# Minibinder variants against molybdopterin synthase

The starting design was a 63-residue minibinder that laid two helices and a loop against the catalytic subunit of molybdopterin synthase from Sordariales.

Target sequence: MATKQPTQNDECPQAPAQAEVQAQQQPQPQSSSSSSSSSSSSDPTEISEPNIYVALTHDHLNYQTTIDRVRSPEAGAIVVFAGTTRNNFNSLPVKHLSYTSYAPLALGTMLTICRSILVKHGLKGIAMVHRLGVVPIGEESILIAVSSPHRQAAWRAGEEALEECKAKVEVWKREEFAGEGGGVWRANRDGAVGVRVDEPKIGDGEGDKKEESNK

Starting binder: SRLERLRALIIFMANGEELSIEELRAMFRDFSQEEIARVLRELREEGERLEWRPNGKIRIVRR

The binder's first helix presented Arg5, Leu9, Phe12 and Met13 to a target surface that included Tyr102, Leu105, Glu170 and Trp172. Its second helix and the following loop met target Trp172 and a loop containing Trp185 and Arg189.

All structures and outcomes here were computed predictions, and none came from an assay. Each design was made from, and compared with, the best one so far, called the template. Mutated residues always belong to the binder.

## Met27 to Gly, Asp30 to Glu

Glycine in place of Met27, with glutamate in place of Asp30, was predicted to be deleterious. Met27 had lain against target Trp172, Trp185 and Arg186, while Asp30 had formed a salt bridge with target Arg189. The variant could not be placed reliably, perhaps because glycine left a cavity, though either mutation could have been responsible.

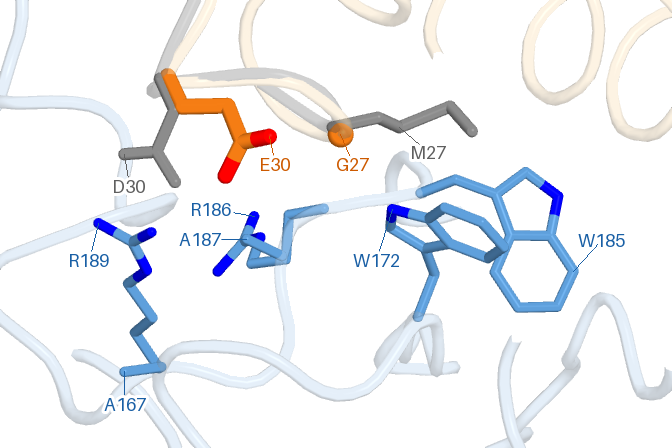
Glycine and glutamate in place of Met27 and Asp30 near Trp172, Trp185 and Arg189, with old side chains gray, new ones orange and target residues blue. Dashes in these pictures mark polar contacts in a single prediction; the description keeps to bonds found in a majority of the models.

## Phe28 to Asn

With asparagine in place of Phe28, the design was less likely to bind, by the model. This loop phenylalanine had rested on target Trp172, and without it the pose became uncertain. A small amide probably could not replace the contact between aromatic rings.

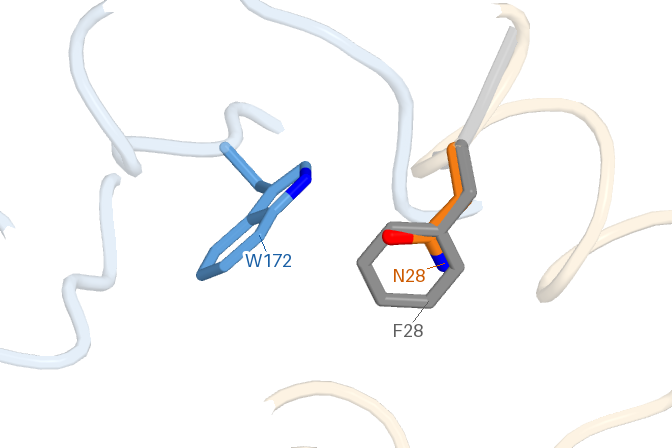
Asparagine in place of Phe28, beside target Trp172.

## Ala26 to Leu, Arg29 to Lys

Leucine in place of Ala26 and lysine in place of Arg29 were together predicted to be neutral, and the template stayed. Leucine kept alanine's contact with target Arg186 and its backbone hydrogen bond to Ala187. Lysine gave up arginine's contact with target Val193 and only grazed Arg189 and Val195.

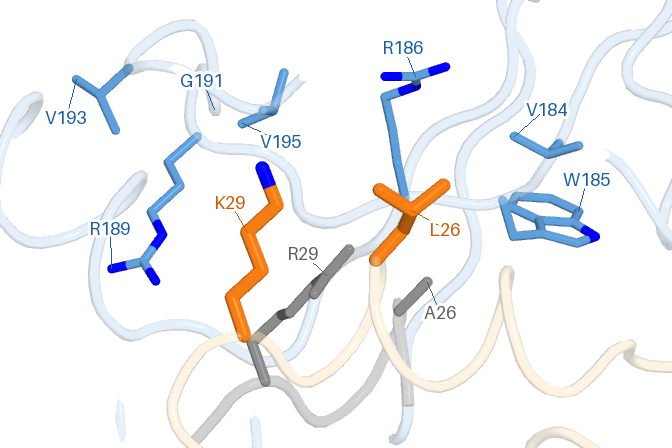
Leucine and lysine in place of Ala26 and Arg29, near target Arg186, Arg189 and Val193.

## Phe12 to Ile, Phe28 to Val

Isoleucine in place of Phe12, with valine in place of Phe28, was predicted to be deleterious. Phe12 had covered target Ser101 and Tyr102, and Phe28 had met Trp172. No dependable pose emerged, possibly because the shorter, branched side chains could not span those surfaces.

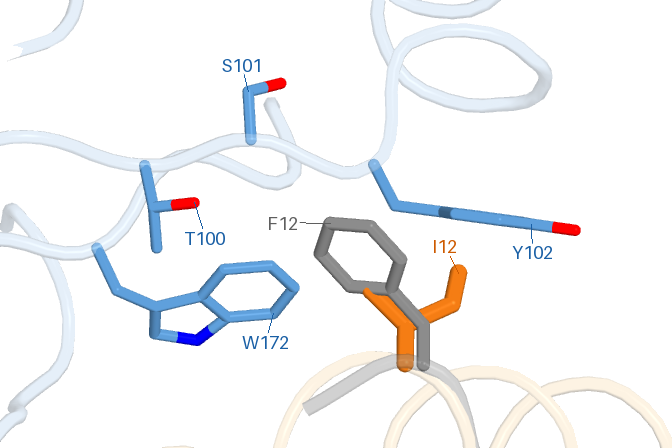
Isoleucine in place of Phe12, near target Ser101 and Tyr102.

## Arg5 to Lys, Leu9 to Arg

Lysine in place of Arg5 and arginine in place of Leu9 made binding less likely, by the model. Arg5 had paired with target Glu170, and Leu9 had sat among target Tyr102, Leu105, Glu170 and Trp172. A long, charged side chain may have fitted poorly there, but the pose was unresolved.

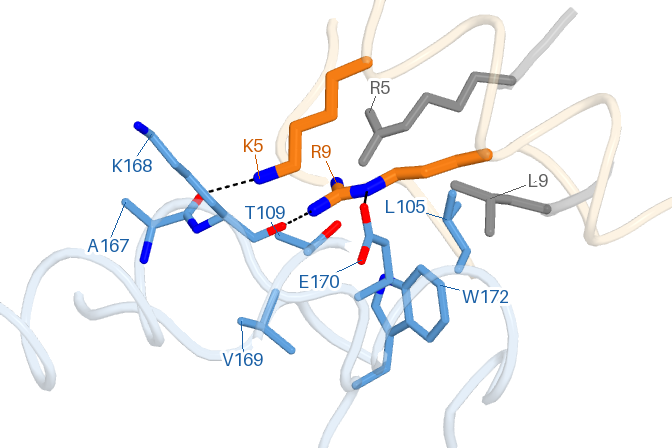
Lysine and arginine in place of Arg5 and Leu9, near target Leu105, Glu170 and Trp172.

## Leu9 to Asn

Asparagine in place of Leu9 was predicted to be beneficial, and this design became the template. Asparagine kept the contacts with target Glu170 and Trp172 but let go of Tyr102 and Leu105. The binder shifted, and its Arg5 gained a hydrogen bond to target Thr109. A compact polar residue may have suited the neighboring carboxylate and allowed that movement.

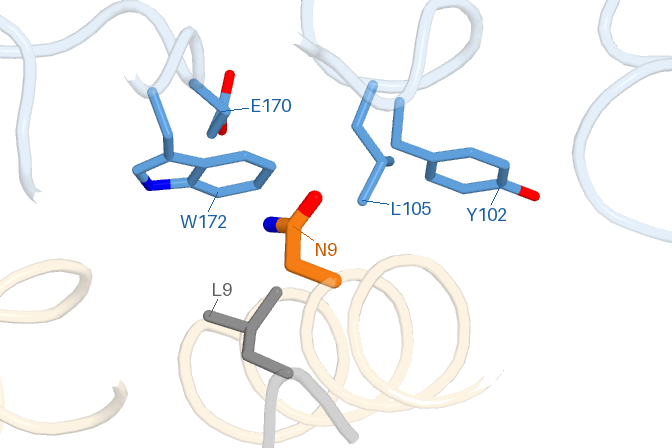
Asparagine in place of Leu9, among target Tyr102, Leu105, Glu170 and Trp172.

## Glu17 to Ile, Asp30 to Glu

Isoleucine in place of Glu17, with glutamate in place of Asp30, was predicted to be strongly deleterious. Glu17, in a loop, had only brushed target Arg174 and Trp185. Both designs carrying Glu30 lacked a reliable pose, suggesting that extra length disturbed the salt bridge to target Arg189, although that mutation was never tested alone.

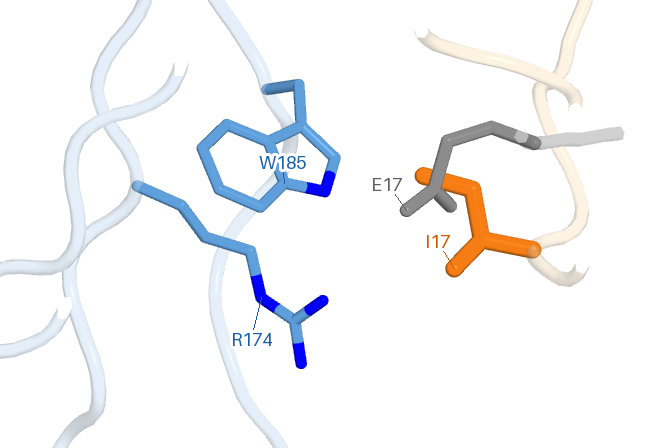
Isoleucine in place of Glu17, near target Arg174 and Trp185.

## Ala8 to Thr, Ala26 to Val

The design with threonine in place of Ala8 and valine in place of Ala26 was less likely to bind, by the model. Threonine reached target Leu105 as well as Tyr102, but valine lost alanine's hold on Arg186 and Ala187. In the shifted pose, binder Glu23 lost a hydrogen bond to target Trp185, and binder Met27 left Arg186. Since leucine had been tolerated at position 26, branching next to the helix backbone was a plausible cause.

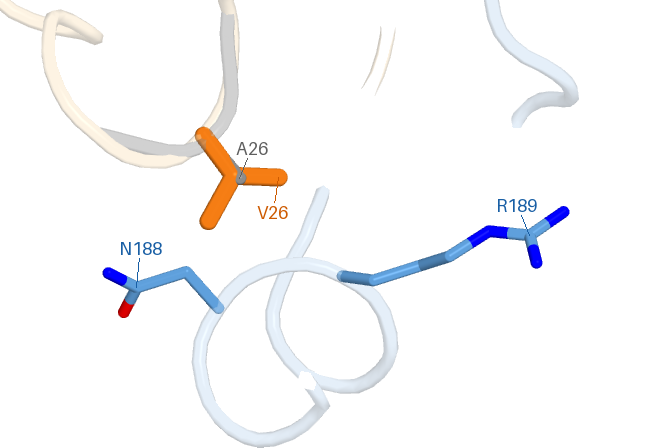
Valine in place of Ala26, near target Asn188 and Arg189.

## Arg5 to Met, Ala26 to Trp

Methionine in place of Arg5 and tryptophan in place of Ala26 were predicted to be strongly deleterious as a pair. Methionine could not reproduce arginine's salt bridge to target Glu170 or its hydrogen bonds to Thr109 and the Leu105 backbone. Tryptophan may also have crowded the target loop, though no trustworthy pose was available to show it.

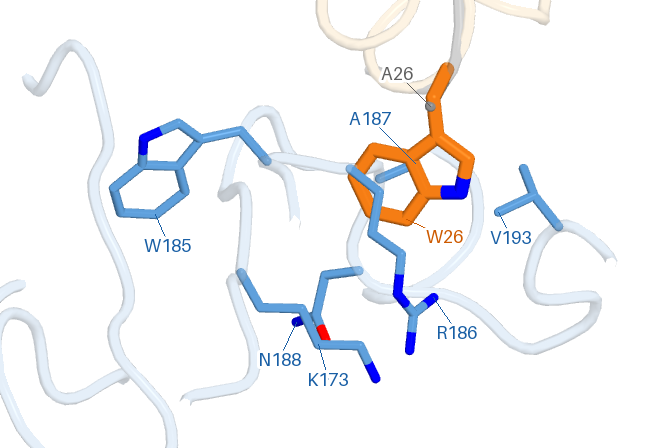
Tryptophan in place of Ala26, near target Arg186 and Ala187.

## Phe12 to Ser, Met27 to Ala

With serine in place of Phe12 and alanine in place of Met27, binding was far less likely, by the model. The binder had no clear placement, probably because both helices lost nonpolar bulk that had covered target Tyr102, Trp172 and Trp185.

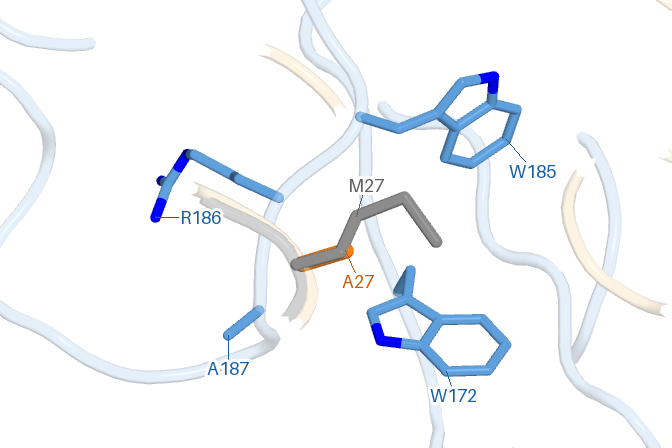
Alanine in place of Met27, near target Trp172 and Trp185.

## Glu17 to Leu, Arg62 to Ala

Leucine in place of Glu17, with alanine in place of Arg62, was predicted to be strongly deleterious. Glu17 had scarcely reached the target and Arg62 had made no lasting contact, so the contacts did not explain why the pose became uncertain.

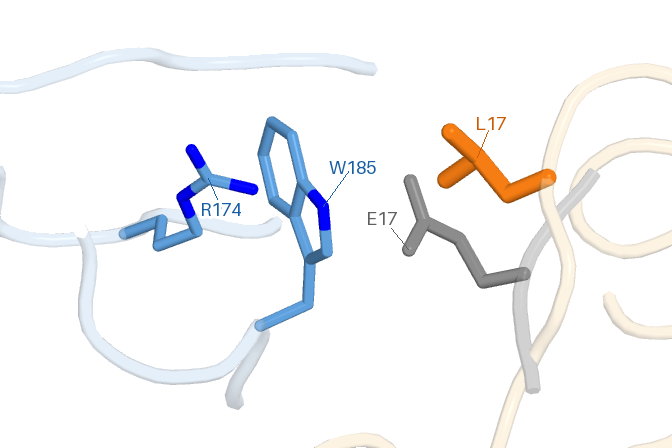
Leucine in place of Glu17, near target Arg174 and Trp185.

## Glu23 to Arg

Arginine in place of Glu23 made the design far less likely to bind, by the model. From the second helix, glutamate had touched target Val184 and hydrogen-bonded to the Trp185 backbone. The pose was no longer defined, perhaps because arginine removed an acceptor and brought positive charge near target arginines.

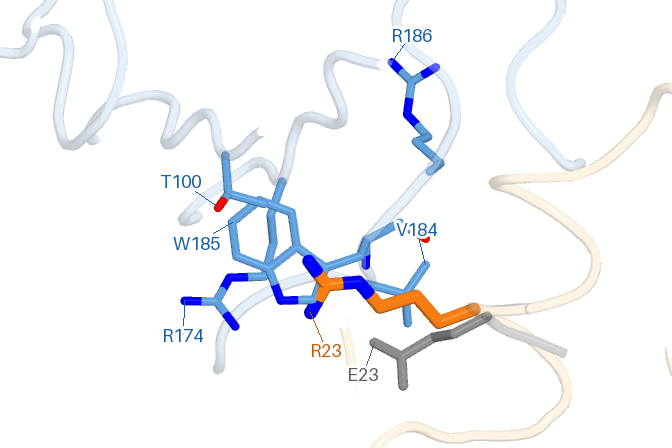
Arginine in place of Glu23, near target Arg174, Val184, Trp185 and Arg186.

## Glu23 to Met

Methionine in place of Glu23 was also predicted to be strongly deleterious. Even this uncharged side chain left the pose in doubt, which suggested that losing the carboxylate and its bond to target Trp185 mattered in itself.

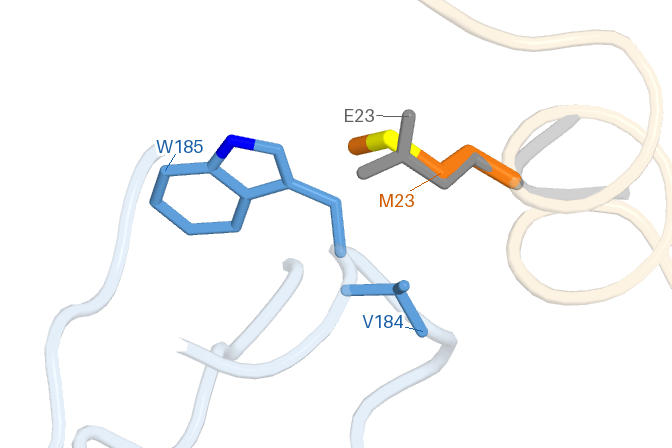
Methionine in place of Glu23, beside target Val184 and Trp185.

## Arg5 to Met, Phe12 to Leu

Methionine in place of Arg5, with leucine in place of Phe12, made binding far less likely, by the model. The first helix gave up both its salt bridge to target Glu170 and its ring against Tyr102. Either loss could have accounted for the unsettled pose.

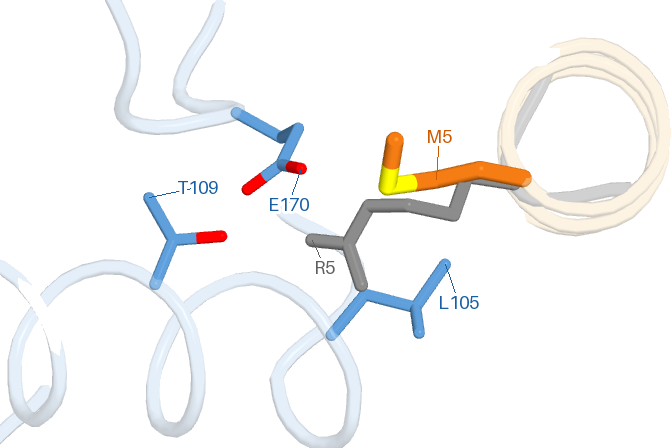
Methionine in place of Arg5, near target Leu105, Thr109 and Glu170.

## Leu19 to Ile, Glu23 to Phe

Isoleucine in place of Leu19 and phenylalanine in place of Glu23 were together predicted to be strongly deleterious. Leu19 had only skimmed target Trp185. No convincing pose was found, and the single mutations at position 23 made the missing glutamate the likelier cause.

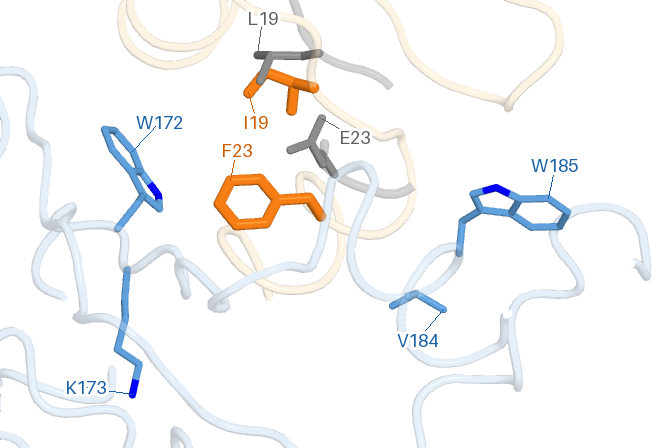
Isoleucine and phenylalanine in place of Leu19 and Glu23, near target Val184 and Trp185.

## Asn9 to Tyr

With tyrosine in place of Asn9, the design was far less likely to bind, by the model. Asparagine had fitted against target Glu170 and Trp172, whereas this variant could not be positioned with confidence. The site probably had little room, consistent with the earlier design carrying arginine there.

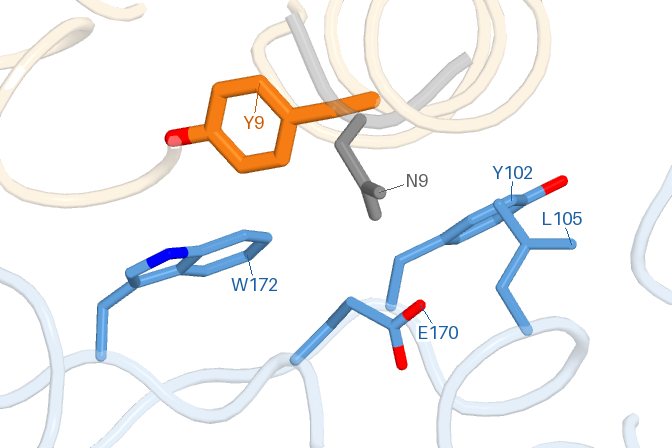
Tyrosine in place of Asn9, among target Tyr102, Leu105, Glu170 and Trp172.

## Glu17 to Tyr, Arg29 to Pro

Tyrosine in place of Glu17, with proline in place of Arg29, was predicted to be strongly beneficial, and both entered the template. The pose shifted, and tyrosine lay against target Trp185, which glutamate had hardly reached. Arg29 had sat close to the like charge of target Arg189, whereas proline met Ala187 and Arg189 without that repulsion. Aromatic contact and charge relief may both have contributed.

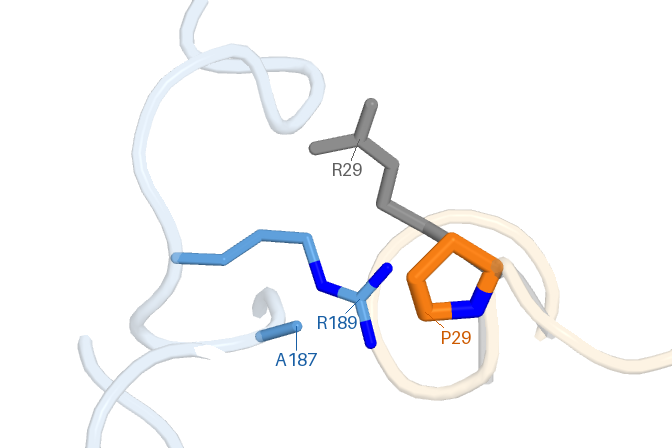
Proline in place of Arg29, beside target Ala187 and Arg189.

## Ala8 to Ile, Ala14 to Leu

Isoleucine in place of Ala8 and leucine in place of Ala14 made binding more likely, by the model, and both were kept. Isoleucine settled onto target Tyr102 and Leu105, which alanine had only grazed, and a shift brought binder Leu19 against target Trp185. Leu14, like the alanine before it, made no consistent target contact, though an indirect contribution remained possible.

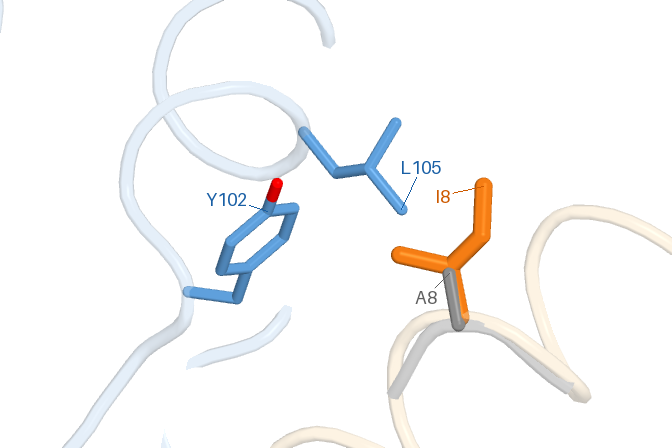
Isoleucine in place of Ala8, beside target Tyr102 and Leu105.

## The resulting design and the target's preferences

The best design carried Ile8, Asn9, Leu14, Tyr17 and Pro29. By the model, it had a confidently placed interface and was far more likely to bind than the start.

Final binder: SRLERLRINIIFMLNGYELSIEELRAMFPDFSQEEIARVLRELREEGERLEWRPNGKIRIVRR

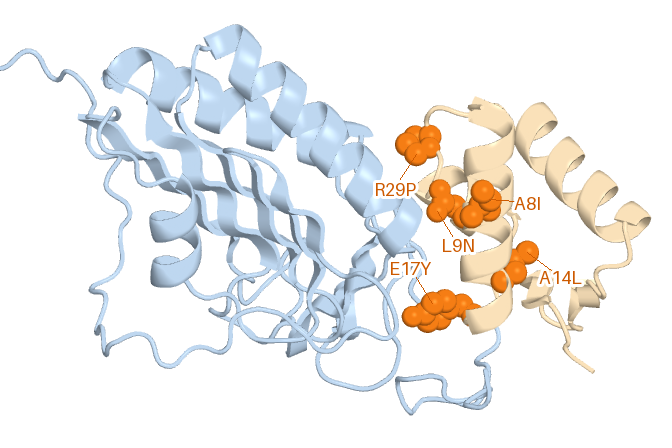
The whole final complex, with the target pale blue, the binder pale orange and side chains that differ from the start as orange spheres.

The predictions favored broad nonpolar cover of target Tyr102, Leu105, Trp172 and Trp185. In the binder, this came from aromatic Phe12, Tyr17 and Phe28, together with Ile8, Met13, Leu19 and Met27. Around it, they favored three charged binder anchors: Arg5 for target Glu170 and Thr109, Glu23 for the Trp185 backbone, and Asp30 for Arg189. Only Glu23 among these anchors was tested by single mutations.

They also favored compact asparagine at binder position 9, alanine or leucine at 26, and uncharged proline at 29 beside target Arg189. They disfavored bulk at 9, replacement of Glu23, and designs that put valine or tryptophan at 26 or shrank Phe12, Met27 or Phe28.